Student: A tyrosine sits just before the C-terminus of this NTF2-related export protein from flowering plants. How does the starting minibinder approach it?

Target: MRARPNNPSIQRLRRRQEAEMDPDAVAKAFVEHYYSTFDTNRAGLANLYQESSMLTFEGQKIQGSPNIVAKLTSLPFQQCKHSITTVDCQPSGPAGGMLVFVSGNLQLSGEQHALKFSQMFHLMPTPQSSFYVLNDVFRLNYA

Starting binder: SREEADREIERGLRRLRRLIRSYGPEVAREIREMVERVEALMESGISSRELLERTVKAYHRARSILSKGLPRDVDRTMRRIIRAAERRR

Structure prediction before any mutation:
Amino acid sequence: MRARPNNPSIQRLRRRQEAEMDPDAVAKAFVEHYYSTFDTNRAGLANLYQESSMLTFEGQKIQGSPNIVAKLTSLPFQQCKHSITTVDCQPSGPAGGMLVFVSGNLQLSGEQHALKFSQMFHLMPTPQSSFYVLNDVFRLNYA
Amino acid sequence: SREEADREIERGLRRLRRLIRSYGPEVAREIREMVERVEALMESGISSRELLERTVKAYHRARSILSKGLPRDVDRTMRRIIRAAERRR
């Protein structure tokens, strides 16, 4: 029974299936990771941004991973919970990028009213077969 | 009473307008934007629930944009306005 895990044809098929991940599955996994990290250890989001990354936060443009993380860690709410309502995704051209659009609710600790939000990510592949955030646009929505 | 809540909101907005002179252009701009937004909401005839929700959003937006957050006296005044909006319902 052990010869099957080492069969070269089977290994090649598994690698191909992993490399051809469903865009919706990739987007869902990214969104889960992003907001879990934001809500529990948002300094860890530094790994998702690069020098080329830009965040627009309620119209305020912020360039580069150190500045973006500094902004997010300086927000006046350290404990919060994102509850995701919708996730949409599209491939963003021939370079392997992906647009991800999120809507949901942001509950701040100690506040009675959740804040509705929308967020768009433009993800680009890394050489390590992962993704980083090239563009990030965040808005609080009106009810 | 709704009328009493509205007077409290208006009083808070006047205090915020006076506080503009106490701060530099970045903070003053955000105070002015909050005031103008709440004034527009009051004039628009939206429900008390919508007024509250949009006022709370404006408050948290301003807190998140300013690098040092809202000054203590501005923050206190906005929280009084929000409490008045809660009583309006």

Tutor: That is the target's Y142, touched by binder R37 from helix 2 and by R54 and K57 from helix 3. Helix 3 also meets target F57, E58 and L115. Every structure and binding outcome here is computed, with nothing measured in a lab.

Student: Does the binder mutation K57A give a stronger binder, a weaker one, or no change?

Tutor: A stronger one, by prediction, so it becomes the incumbent, the best design so far. The lysine packs against target L140 and Y142 and hydrogen-bonds to the L140 backbone. Alanine keeps only the Y142 contact, but binder R61 gains a hydrogen bond to Y142, and H60 to target E111. The smaller side chain may let its neighbours settle closer.

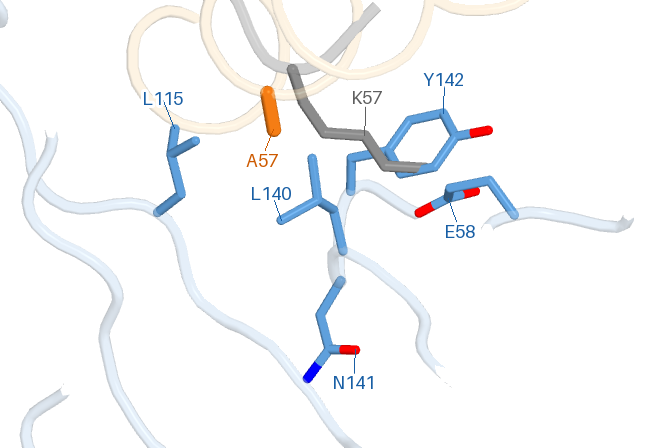
K57A near target L140 and Y142, with the old side chain gray, the new one orange and target residues blue. Dashes in these pictures mark polar contacts in a single prediction; the text follows the consensus of the predictions, so the two can differ.

Student: Do R37V, V56I and I65D make it stick better?

Tutor: No, predicted binding is far worse. In the incumbent, R37 hydrogen-bonds to target Y142, V56 rests on L115, and I65 lies against E58 and Q60. The variant has no reliable placement. An aspartate beside E58 could be repelled, but the mutations cannot be separated.

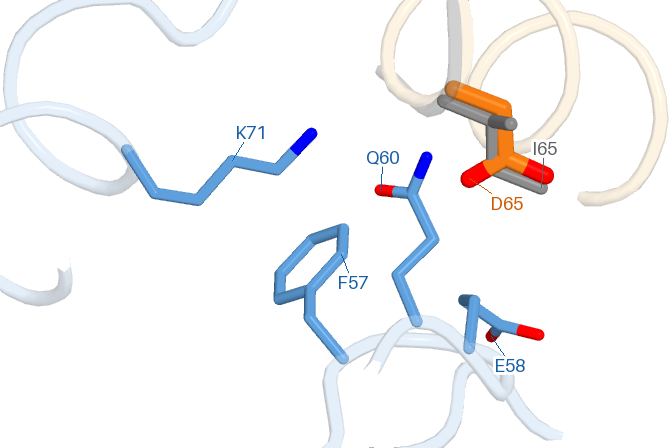
I65D near target E58 and Q60, with the variant overlaid on the earlier design's pose.

Student: What does S67E do to complex formation?

Tutor: It is predicted to leave it about the same, and the incumbent stays. Neither side chain at this binder loop position makes steady contact with the target.

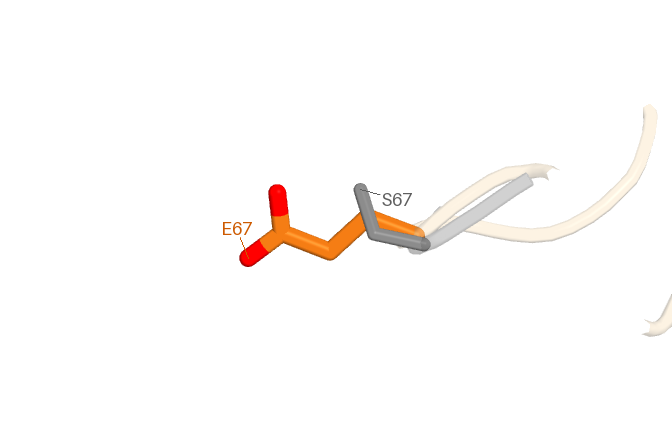
S67E, with no target residue near enough to draw.

Student: Is the binder improved by R37I, R54G and R63W?

Tutor: It appears not; modelled binding worsens greatly. The incumbent's R37 and R54 flank target Y142, R54 hydrogen-bonds to the A143 backbone, and R63 leans on P76. With these arginines replaced, no convincing complex emerges. Glycine might also loosen helix 3, though no single cause stands out.

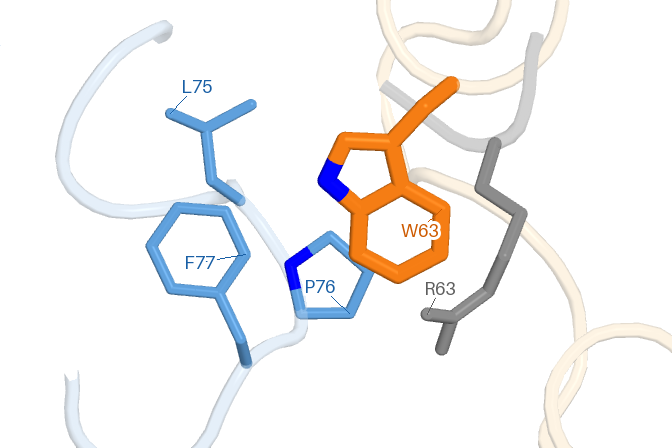
R63W beside target L75, P76 and F77.

Student: With H60Q, does it become less sticky?

Tutor: Yes, much less in the prediction. The histidine, on helix 3, sits among target L108, E111 and L115 and hydrogen-bonds to E111. Glutamine can form such bonds too, yet this variant has no dependable pose, so the contacts leave the drop unexplained.

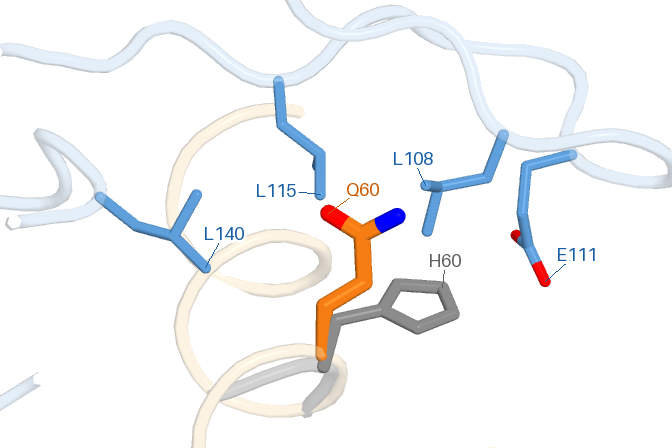
H60Q near target L108, E111 and L115, with the variant overlaid on the earlier design's pose.

Student: Would you call S64M, I65M and S67E together stronger or weaker?

Tutor: Stronger, as computed, and all three carry forward. On helix 3, S64 touches target F57, whereas M64 also reaches L75 and F77, keeping the backbone hydrogen bond to K71. M65 retains contact with target Q60 but leaves E58, and E67 merely grazes S74. Binder V56 and E86 engage target H113, while H60 loses its hydrogen bond to E111. Flexible, nonpolar methionine plausibly suits the hydrophobic patch around F57, but no variant tests it alone.

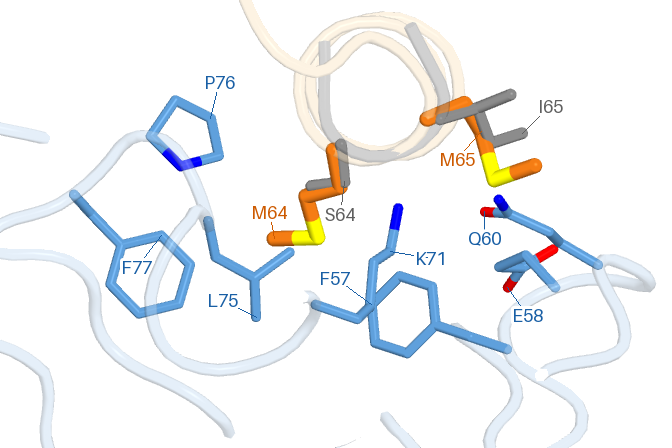
S64M and I65M near target F57, Q60, L75 and F77.

Student: How would you sort R37Y with M64S: stronger, weaker or unchanged?

Tutor: Far weaker, by prediction. Y37 still packs against target Y142 and hydrogen-bonds to its backbone. S64 touches F57 and P76 but gives up L75 and F77, and binder V56 leaves H113. This fits a benefit from nonpolar bulk at 64, although R37Y may share the blame.

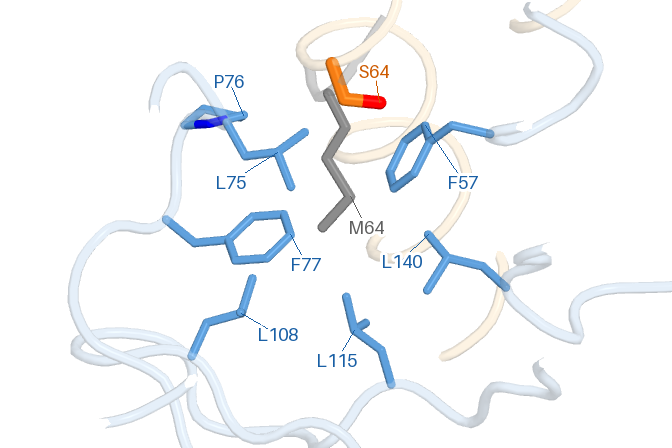
M64S beside target F57, L75, P76 and F77.

Student: Do R61Q and E86T help it stick?

Tutor: No, expected binding falls sharply. Q61 still lies against target E58 and Y142, but loses arginine's salt bridge to E58 and hydrogen bond to Y142. On helix 4, T86 drops glutamate's hydrogen bond to H113. Either change could matter.

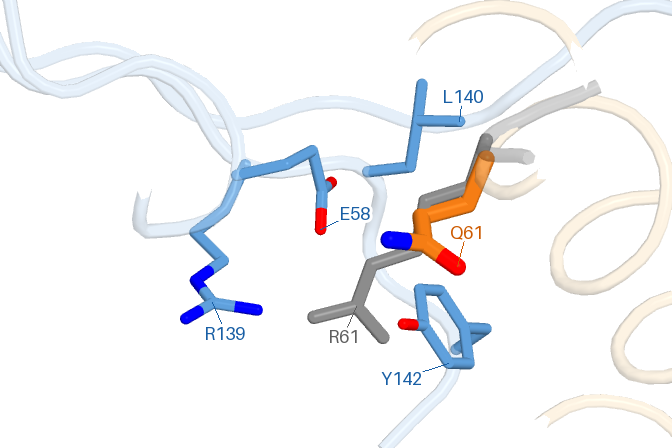
R61Q near target E58, R139 and Y142.

Student: What is the outcome of A57R, M64V and M65V for complex formation?

Tutor: It is predicted to be strongly disfavoured. The incumbent's A57 touches target Y142, M64 the F57 patch, and M65 Q60, while the variant cannot be placed with confidence. Arginine may crowd position 57, and short, branched valines reach less far and suit helices poorly, but these are guesses.

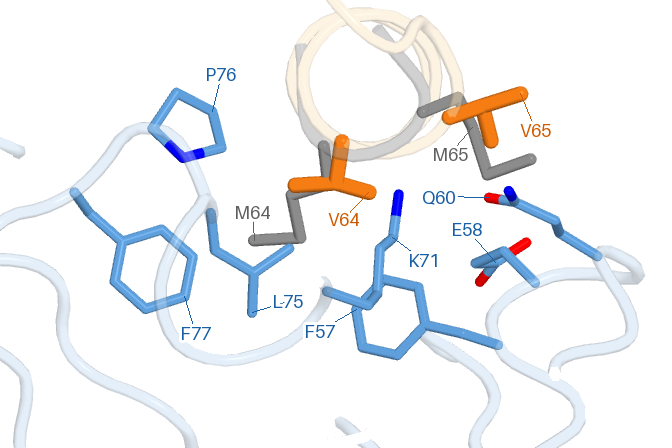
M64V and M65V near target F57, Q60, L75 and F77.

Student: Do R54S and R80E improve the binder?

Tutor: It appears so in the prediction, making this the new incumbent. R54 packs against target Y142 and A143, whereas serine hydrogen-bonds to the A143 backbone. Binder E50 now touches A143 too, though R61 leaves Y142. Position 80, on helix 4, has no steady contact either way. A small polar residue may fit the target's tail better, but the pair shares the credit.

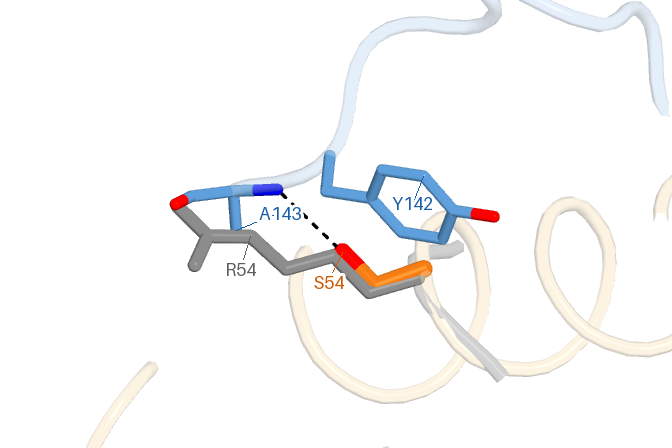
R54S beside target Y142 and A143.

Student: Is it less sticky with R61F?

Tutor: Yes, the predicted loss is large. R61 forms a salt bridge with target E58 and hydrogen-bonds to its backbone. Phenylalanine's side chain can do neither, and no trustworthy pose is found.

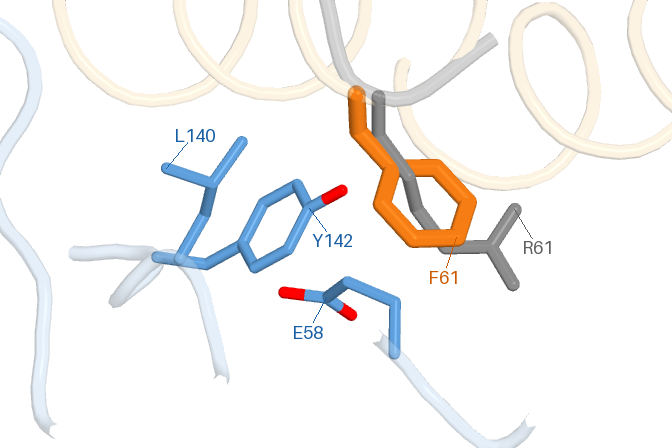
R61F near target E58, L140 and Y142.

Student: And R61N, stronger or weaker?

Tutor: Much weaker, as modelled. Asparagine still touches and hydrogen-bonds to target E58, but the salt bridge is gone. Arginine's charge and reach seem to matter, even with the target's positive R139 nearby.

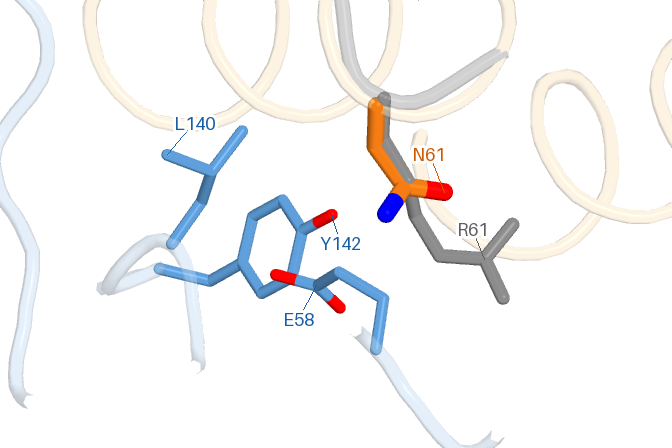
R61N near target E58, L140 and Y142.

Student: Where do Y59F, H60Q and K68G fall: stronger, weaker or unchanged?

Tutor: Stronger in the prediction, and all three join the incumbent. Binder Q60 leaves target L108 but hydrogen-bonds to E111 and still packs against it and L115. M64 shifts from P76 and F77 to L108. Positions 59, on helix 3, and 68, in the following loop, have no steady contacts before or after. Since H60Q alone fares badly in an earlier design, its effect seems to depend on context. The contacts do not reveal which other change makes the difference.

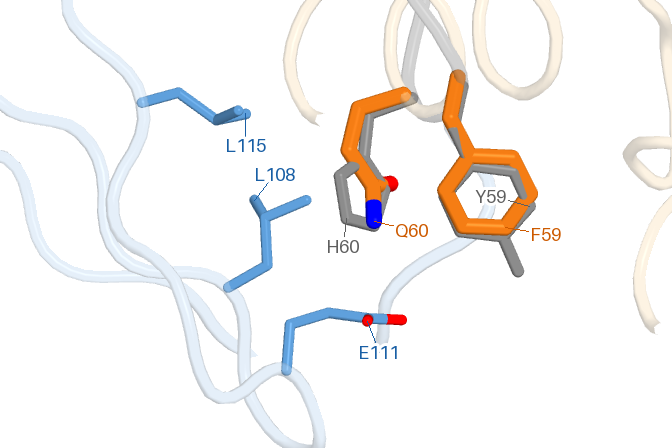
H60Q and Y59F, with target L108, E111 and L115.

Student: Does it stick better with R49V, M65Q and R79K?

Tutor: No, predicted binding is worse. Position 49, on helix 3, stays clear of the target. Q65 trades packing on target Q60 for a hydrogen bond to the E58 backbone. On helix 4, K79 loses arginine's salt bridge to E111, and binder Q60 stops packing there. A looser hold on E111 is one possible cause.

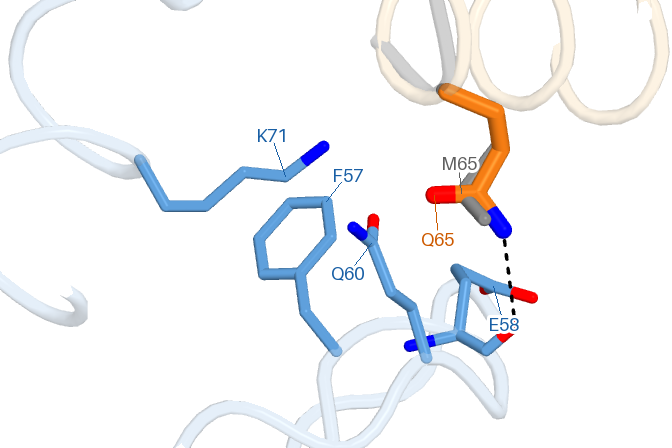
M65Q near target E58 and Q60.

Student: How does L41A affect complex formation?

Tutor: It is predicted to be essentially unaffected, so the incumbent stands. The leucine, on helix 2, only brushes target A143, so alanine probably gives up little. Binder R37 moves near the like-charged target R139 without evident cost.

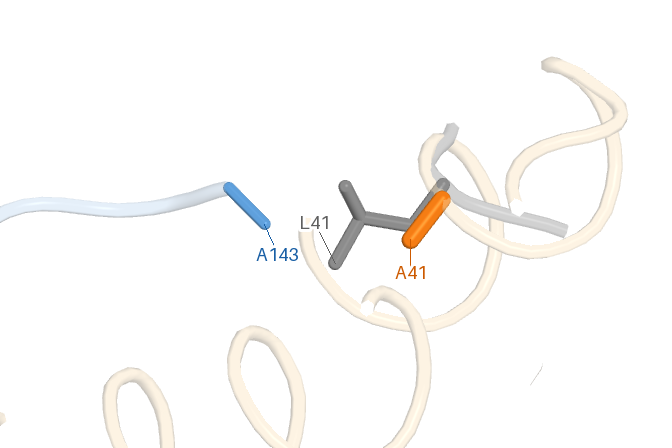
L41A near target A143.

Student: Is the binder improved by L41A with R76E?

Tutor: It appears not; computed binding hardly changes, and neither mutation is kept. A41 again loses the faint touch on target A143, and position 76, on helix 4, has no steady contact with either charge.

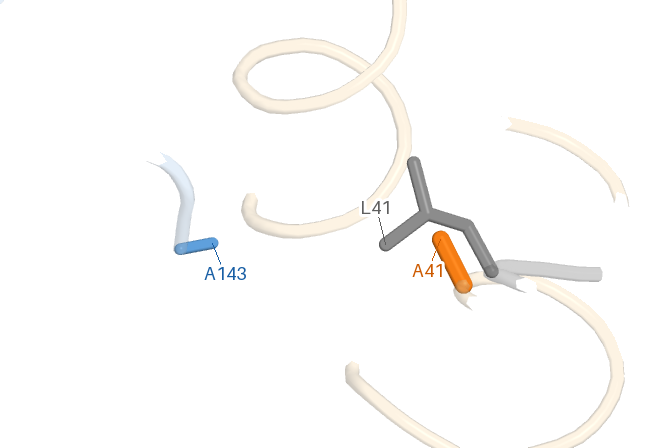
L41A in the paired variant, near target A143.

Student: Which design is best overall?

Tutor: The one carrying R54S, K57A, Y59F, H60Q, S64M, I65M, S67E, K68G and R80E. It is predicted to bind far better than the start, with a confidently modelled interface.

Final binder: SREEADREIERGLRRLRRLIRSYGPEVAREIREMVERVEALMESGISSRELLESTVAAFQRARMMLEGGLPRDVDRTMREIIRAAERRR

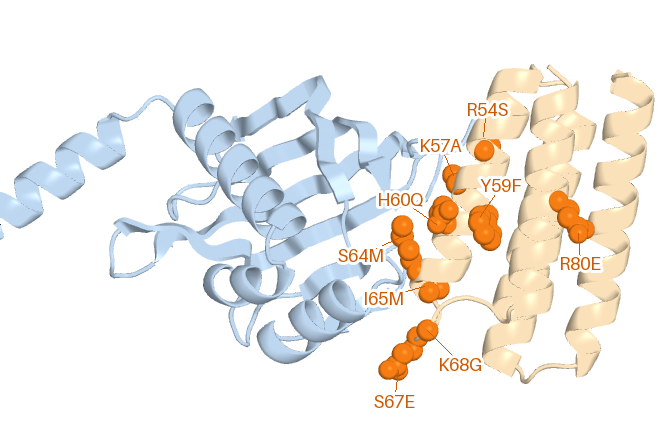
The whole final complex, with the target pale blue, the binder pale orange and side chains that differ from the start as orange spheres.

Student: So what does this target want from a binder?

Tutor: The predictions favor an interface carried by helix 3. The clearest preferences are arginine at 61, pairing with target E58, and alanine over lysine at 57, against Y142. Evidence from combined mutations supports methionine at 64 for target F57, L75 and L108, methionine at 65 against target Q60, and serine at 54 for the A143 backbone. Position 60 takes a polar side chain facing E111, with glutamine favoured only in the later setting.

Around that core, the predictions favor keeping binder R37 on Y142, R63 and R79 paired with E111, and V56 and E86 on H113, though none is tested alone. Avoid uncharged replacements at 61, and be wary of long side chains at 57, short ones at 64 and an acid at 65.